Substitutions in a minibinder against a Microcystis DUF1257 protein

The binder covers one face of a helical stretch near the C-terminus of its target, a DUF1257 domain-containing protein from Microcystis. Small and aliphatic side chains run down the middle of this face, with charged ones along its edges.

Target sequence: MQNKRGGGGHFSVLTTKITDTEILVKSLQDLGIIVKREADVRGGSNGQRVRADIVAVLEGDYDLGWSRNGEGTFDLIVVFWGVAKKHNSTELINSINAKYAVNKTLKEIKERGLN

Starting design: SMDLRKFLNERLEWFGEYGVPPELTIKVLKVLIKFLDSVLENPDKISEEEKKDAKKLRKLAKKALKKAKKEAKKKQ

Modelled complex:
């Protein structure tokens, strides 16, 4: 768990149930979002730099990041106010999570059918 | 191979948590129903209990599909 802060320029870190890197990347790409791996998450204040395993490169100066935590899931890394300048942050994050849940479930059904 | 009821329940709960749009829920449920049809077409490969569970799961998936289709029409 990381520093969670309201207000501009400070990264919030939120626990997610995302575990599958390639499904996360596919889900971002399905939404038309450019993905970088092992990259900085744009948007920190005062020269703050945060690296993430997966970065969604968004319009504007602020990105979303995901990094694995000690529990094997991804934490979401975001400056909510910065992303909100060009996006509905809640709606965007919900869309990503929804696409992930669907893509992961479809993969799991396919895998069970092949067993 | 017949832990599919637990699987469906967990995934529908997950879809609710993440607010999956009904159009996407429809897609997933259609895939699941097709898979269950395939399982039930080969009943010699499963126990009678598994067959009963697959039939019940298919019925539940069809009910969920009707609900998702109704929700999708409301958004249009």
């Amino acid at each position: 768990m990381q520093n969670k802060r309201g207000g501009g320029g400070h990264f919030s870190v939120l626990t997610t149930k995302i575990t599958d890197t390639e499904i996360l990347v596919k889900s971002l790409q399905d939404l038309g979002i450019i993905v970088k791996r092992e990259a900085d998450v744009r948007g920190g204040s005062n020269g703050q730099r945060v690296r993430a395993d997966i970065v969604a490169v968004l319009e504007g100066d602020y990105d979303l990041g995901w990094s694995r935590n000690g529990e094997g899931t991804f934490d979401l890394i975001v400056v909510f106010w910065g992303v909100a300048k060009k996006h509905n942050s809640t709606e965007l994050i919900n869309s990503i999570n929804a696409k992930y849940a669907v893509n992961k479930t479809l993969k799991e059904i396919k895998e069970r059918g092949l067993n | 191979s017949m832990d599919l009821r637990k699987f469906l329940n967990e995934r529908l709960e997950w879809f609710g948590e993440y607010g999956v749009p009904p159009e996407l829920t429809i897609k997933v449920l259609k895939v699941l129903i097709k898979f269950l049809d395939s399982v039930l077409e080969n009943p010699d490969k499963i126990s009678e209990e598994e067959k009963k569970d697959a039939k019940k799961l298919r019925k539940l998936a069809k009910k969920a599909l009707k609900k998702a289709k109704k929700e999708a029409k409301k958004k249009q």

The starting design is a 76-residue minibinder with three helices. Its first helix lays F7, R11, W14, F15 and Y18 along the target from R112 back to N97, while binder E17 pairs with K17 in a target loop. Binder V20, in the following loop, and L24, V28, V31 and F35, in the second helix, cover target A98, V102, L106, R112 and G113.

Every structure here is a prediction, and every verdict on binding is inferred from those structures, with nothing measured. Each trial modifies the best design so far, called the incumbent, and is compared with it. All substitutions are in the binder.

1. F15->W is a large loss for predicted binding. In the incumbent, F15 rests on target A101, V102 and T105, in the middle of the covered face. The tryptophan variant has no reliable placement on the target, so its contacts cannot be read. A plausible inference is that the larger indole fits poorly where a phenyl ring sits well.

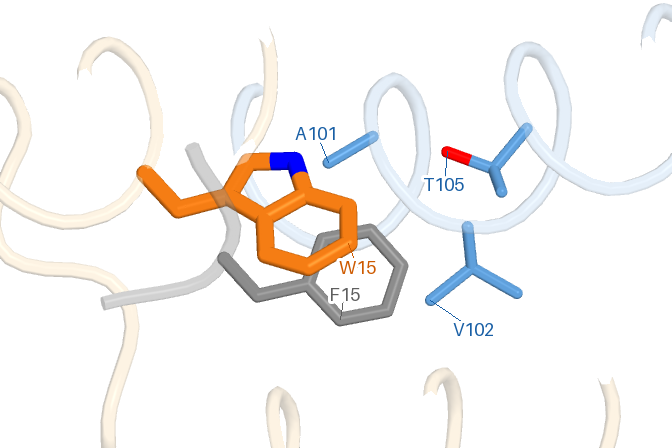
F15->W beside target A101, V102 and T105, with the old side chain gray, the new one orange and target residues blue, as in all the close-ups. The close-ups each come from a single predicted structure, whose polar contacts are dashed; only those that persist from model to model count as bonds in the text.

2. Predicted engagement of the target by the F15->M variant wanes sharply. Methionine is hydrophobic and no bulkier than phenylalanine, yet the model again settles on no trustworthy pose. Hydrophobicity alone seems insufficient over target A101, V102 and T105, and the flat, rigid shape of the ring probably matters too.

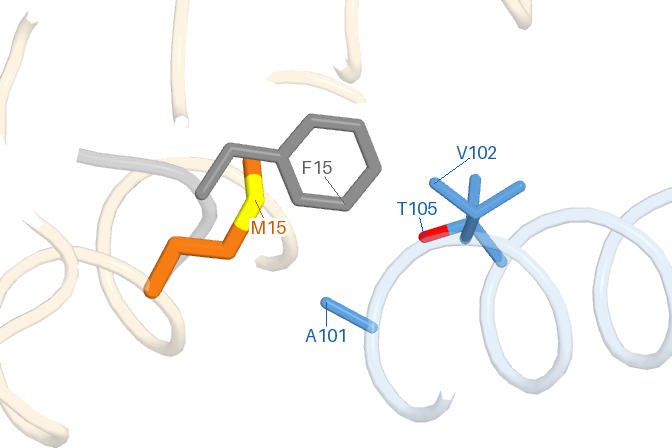
F15->M with target A101, V102 and T105.

3. The V20->P + K27->E variant looks like a worse binder than the incumbent in the prediction. Binder V20 touches target A98 and V102 from the loop between the first two helices, whereas K27 has no lasting contact. The variant's position is uncertain. Proline may constrain the loop unfavorably, but the charge reversal at 27 could also contribute.

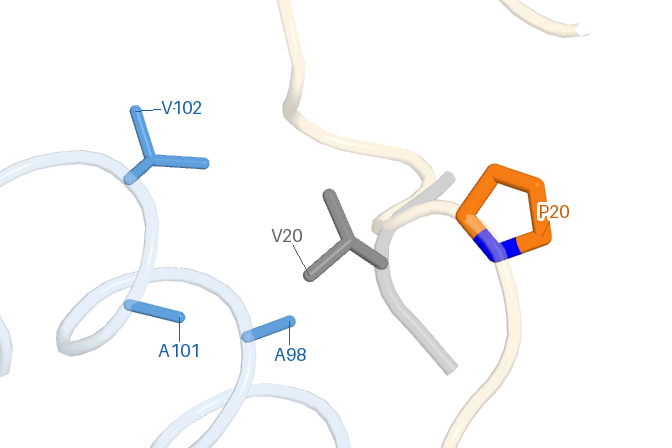
V20->P with target A98, A101 and V102.

4. R11->E + F15->E is a heavy loss for modelled binding. Binder R11 lies against target T105 and forms a salt bridge with E108, so glutamate here would face a like charge. At 15, it would bring a charge onto a largely nonpolar patch. Either could explain why no dependable complex emerges.

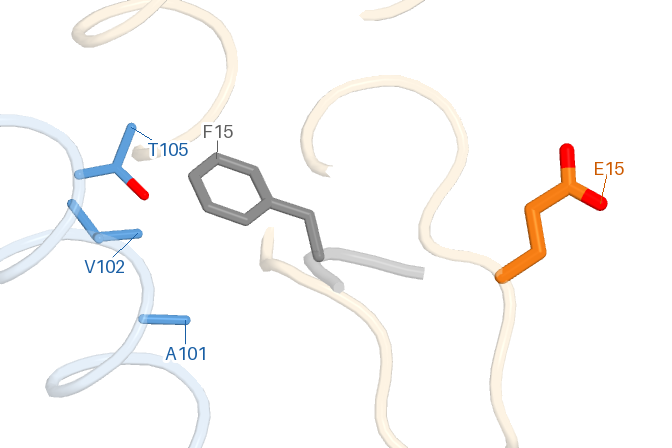
F15->E near target A101, V102 and T105, with the variant overlaid on the earlier design's pose.

5. Computed engagement by the V28->A variant falls steeply. Binder V28 reaches from the second helix to target V102 and L106, and the alanine variant cannot be placed with confidence. Alanine suits a helix well, so the likelier problem is the gap left by removing valine's branched methyl groups.

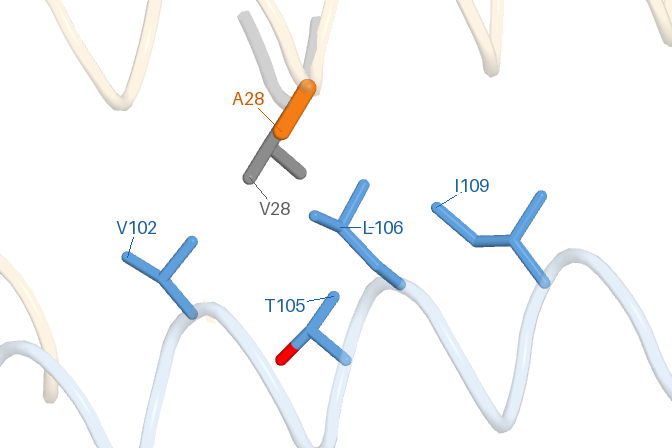
V28->A near target V102, T105, L106 and I109, with the variant overlaid on the earlier design's pose.

6. The D3->F + E17->Y variant is predicted to be a much worse binder than the incumbent. Binder D3, in the N-terminal loop, makes no steady contact, but E17 forms a salt bridge with target K17 that a neutral tyrosine cannot reproduce. No convincing pose results. The missing charge pair is a reasonable suspect, though its effect is not isolated.

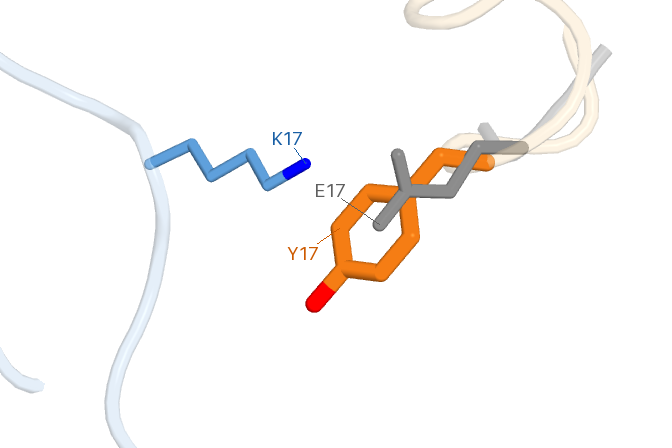
E17->Y with target K17.

7. F15->N + Y18->D is a major loss for predicted binding, and the binder's placement becomes unreliable. The incumbent's rings together cover target N97, A101, V102 and T105. Short polar side chains would cover less of this surface and are also poor helix formers. Neither substitution can be assigned the whole effect.

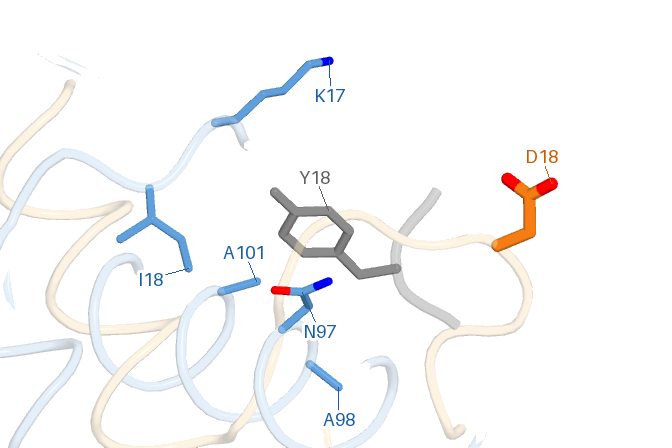
Y18->D near target N97, A98 and A101, with the variant overlaid on the earlier design's pose.

8. Modelled engagement by the F15->Q variant weakens. The drop is clear, though smaller than with tryptophan or methionine, and the pose is again unresolved. An amide seems a poor replacement for a ring against target A101, V102 and T105. The contacts do not explain why glutamine costs less than the hydrophobic alternatives.

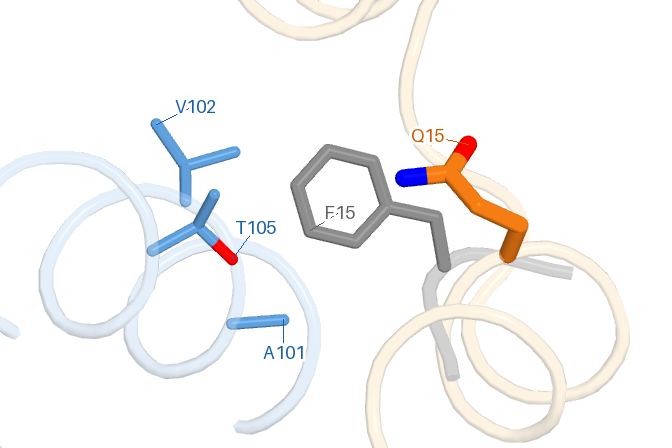
F15->Q with target A101, V102 and T105.

9. The Y18->F + L24->F variant looks, by computation, like a poorer binder than the incumbent. One substitution removes the hydroxyl from the ring lying on target N97 and A101. The other enlarges the second-helix side chain touching target V102. Without a credible pose, a missing polar group cannot be distinguished from crowding as the cause.

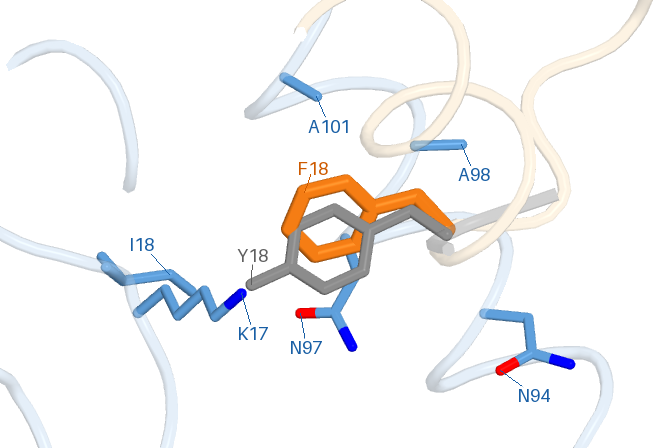
Y18->F near target N97, A98 and A101, with the variant overlaid on the earlier design's pose.

10. L4->N + F35->M is a gain for predicted binding. Binder L4, early in the first helix, only grazes target R112, whereas N4 hydrogen-bonds to it, as suits an amide beside a guanidinium group. At 35, phenylalanine lies on target R112 and G113, while the flexible methionine settles against hydrophobic I109. Either change may help, and both pass into the new incumbent.

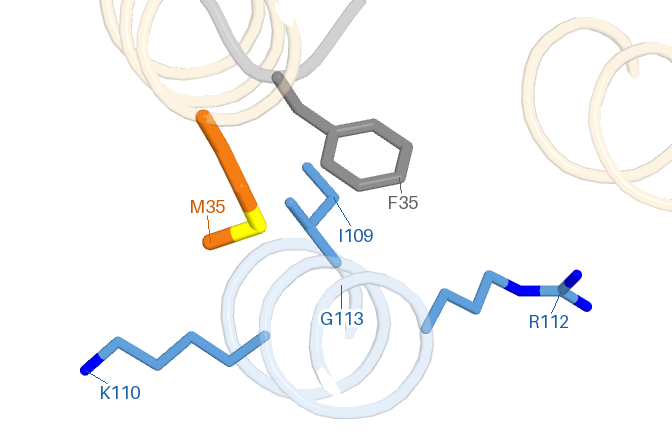
F35->M with target I109, R112 and G113.

11. Predicted engagement by the E17->R + V28->S variant declines steeply, leaving no reliable pose. Arginine would set a positive charge against target K17 in place of the salt bridge. Serine would put a small polar group where valine meets target V102 and L106. Both concerns fit earlier trials, but their shares cannot be separated.

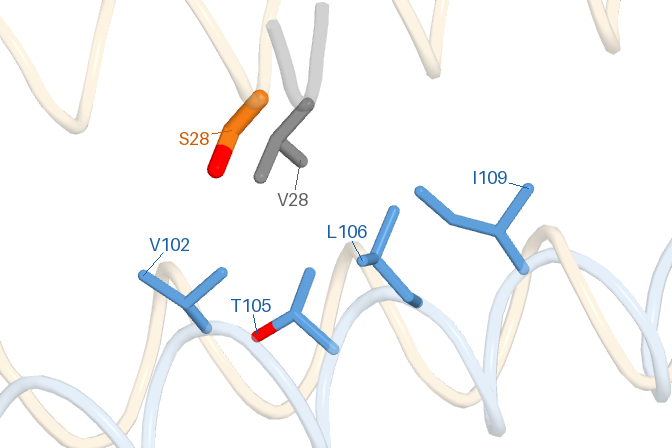
V28->S near target V102, T105, L106 and I109, with the variant overlaid on the earlier design's pose.

12. The F7->E + E50->D variant is expected to bind far less well than the incumbent. Binder F7 spans target E108, I109 and R112, while E50, in the third helix, merely brushes N115. The variant lacks a dependable pose. Exchanging a ring for a charge beside target I109 seems the likelier cause, although the shortened acid is not tested alone.

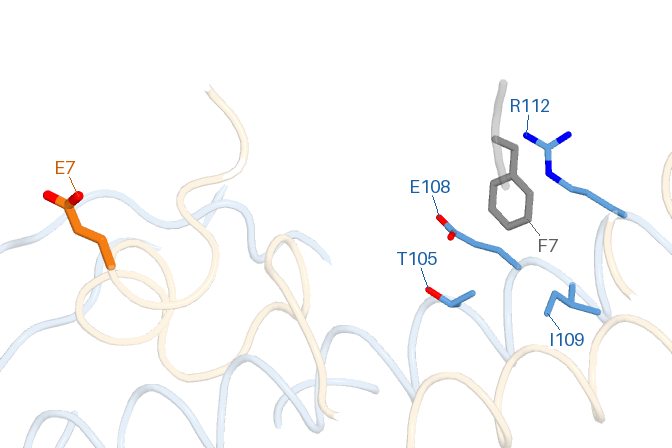
F7->E near target T105, E108, I109 and R112, with the variant overlaid on the earlier design's pose.

13. R11->K + F15->Y is a large loss for computed binding. K11 hardly reaches target T105 and lacks the salt bridge to E108, while Y15 keeps target A101 but leaves V102 and T105. The binder shifts, so V20 loses target V102, V28 loses L106 and M35 loses I109. Lysine's shorter reach, tyrosine's added hydroxyl or both may upset a close fit.

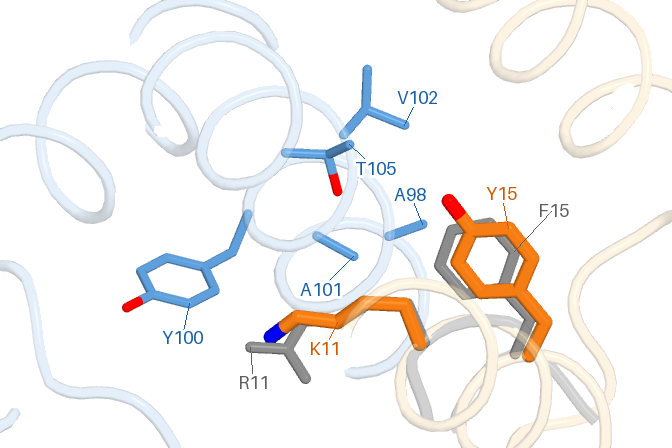
F15->Y + R11->K near target A101, V102 and T105, with the old binder overlaid on the new pose.

14. Modelled engagement by the L24->E + K74->A variant intensifies. Binder L24 rests on target V102, whereas E24 forms a salt bridge with K99, using a charge at the edge of the face. Position 74, in the third helix, has no steady contact before or after. The bridge is the more evident explanation, though not an isolated one, and both substitutions join the incumbent.

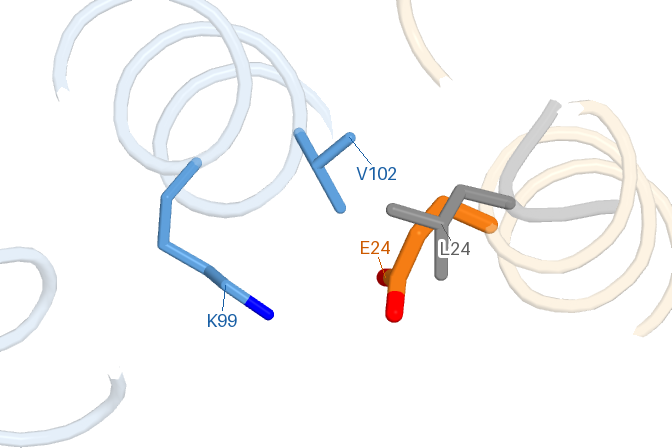
L24->E with target K99 and V102.

15. The W14->Y + E24->F variant looks like a much weaker binder than the incumbent in the model. W14 covers target Y100, A101 and K104, while the smaller Y14 keeps A101 and touches target K17 instead. F24 gives up the K99 salt bridge to lie on target V102, which binder V20 no longer contacts. Reduced coverage and the lost bridge could both matter.

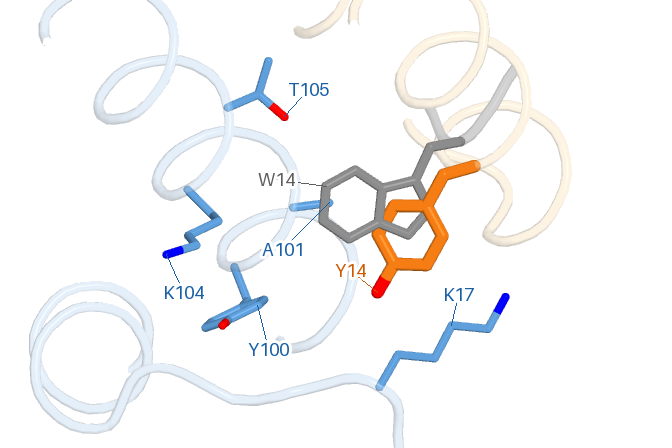
W14->Y with target K17, Y100, A101 and K104.

16. L57->T is a large gain for predicted binding, and it is carried forward. L57, in the third helix, makes only glancing contact with target L114, and T57 has no lasting contact at all. Elsewhere, binder Y18 gains a contact with target A98. The smaller side chain may let the helices settle differently, but the contacts do not account for so large an effect.

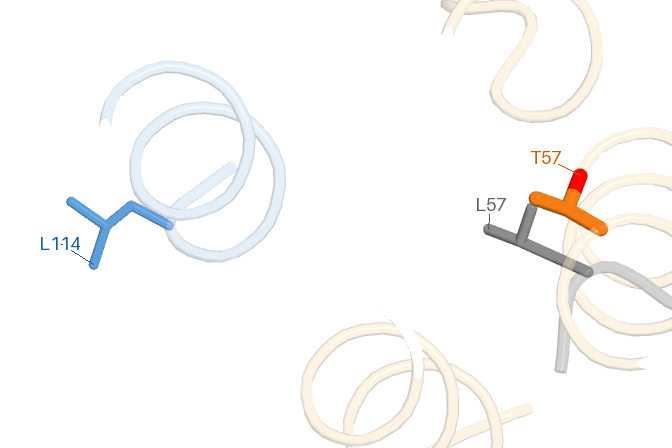
L57->T with target L114.

17. Computed engagement by the F7->I variant drops sharply. The ring's contacts with target E108, I109 and R112 shrink to a faint touch on E108, and the distant salt bridge between binder E24 and target K99 also disappears. Isoleucine is hydrophobic but apparently lacks the reach and breadth needed here, consistent with the earlier glutamate variant.

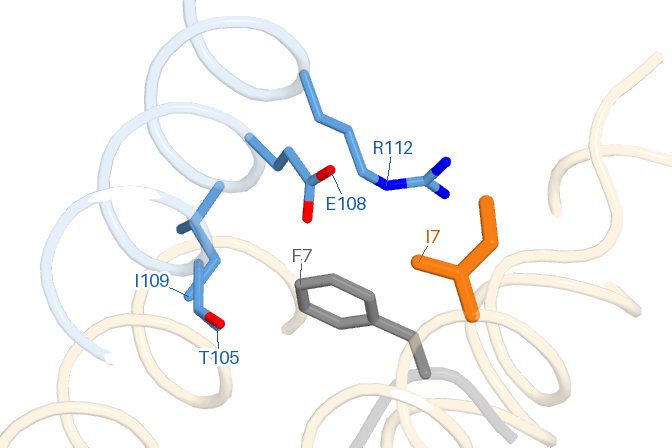
F7->I with target T105, E108, I109 and R112.

18. The Y18->R + M35->F variant looks like neither a better nor a worse binder than the incumbent in the prediction. R18 keeps tyrosine's contact with target A98 but loses N97. F35 retains methionine's contacts with target I109 and G113 and adds R112, while binder V31 gains I109. Both positions may be tolerant, or the effects may cancel. The incumbent stays.

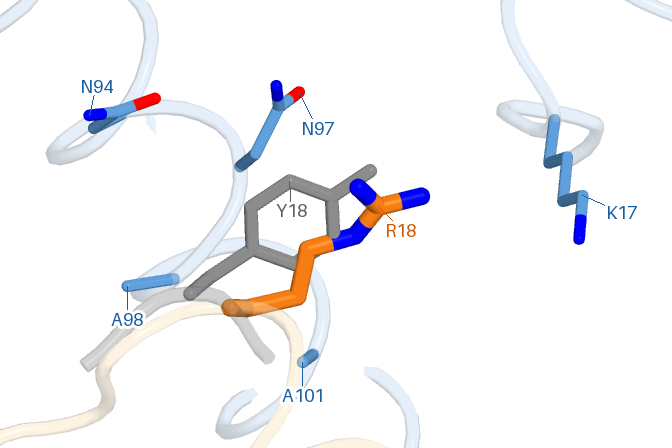
Y18->R with target N97, A98 and A101.

19. M2->N is about neutral for predicted binding. Binder M2, in the N-terminal loop, only skims target R112, and N2 makes no steady contact. So marginal a touch probably contributes little, and the substitution is not kept.

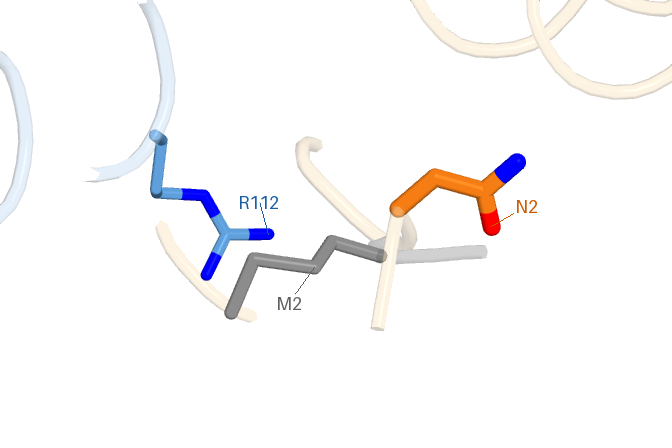
M2->N with target R112.

The best design overall comes from trial 16 and carries L4->N + L24->E + F35->M + L57->T + K74->A. Its interface is modelled with confidence, and it is predicted to bind far better than the starting design.

Final design: SMDNRKFLNERLEWFGEYGVPPEETIKVLKVLIKMLDSVLENPDKISEEEKKDAKKTRKLAKKALKKAKKEAKAKQ

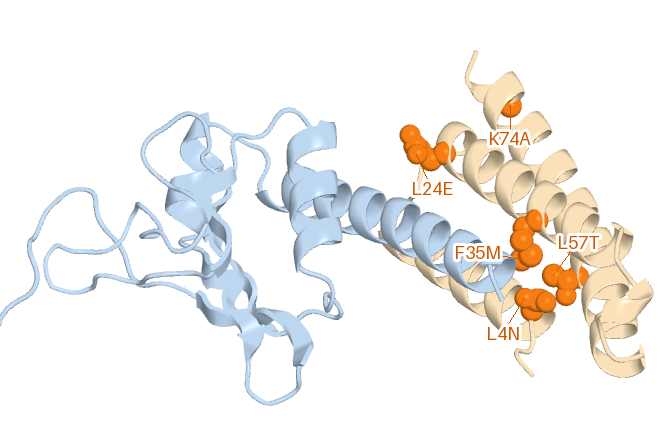
The whole final complex, with the target pale blue, the binder pale orange and side chains that differ from the start as orange spheres.

For this target, the predictions favor a closely fitted nonpolar center. Single substitutions support phenylalanine at binder 15, over target A101, V102 and T105, phenylalanine at 7, over E108, I109 and R112, and valine at 28, against L106. Binder V20, V31 and L32 extend this cover. W14, over target Y100, A101 and K104, seems worth keeping, though it is only replaced within a pair. Positions 18 and 35 may be more flexible, as tyrosine with methionine and arginine with phenylalanine fare alike.

Around the rim, the predictions favor complementary polar partners: binder R11 for target E108, E17 for K17, E24 for K99 and N4 for R112. This evidence all comes from paired substitutions. Threonine is favored over leucine at binder 57 despite making no steady contact itself.

The predictions argue against replacing either central phenylalanine, even with another hydrophobic residue, and against shrinking V28. Less directly, they disfavor proline at 20, phenylalanine at 24 and any charge that matches the target residue opposite it.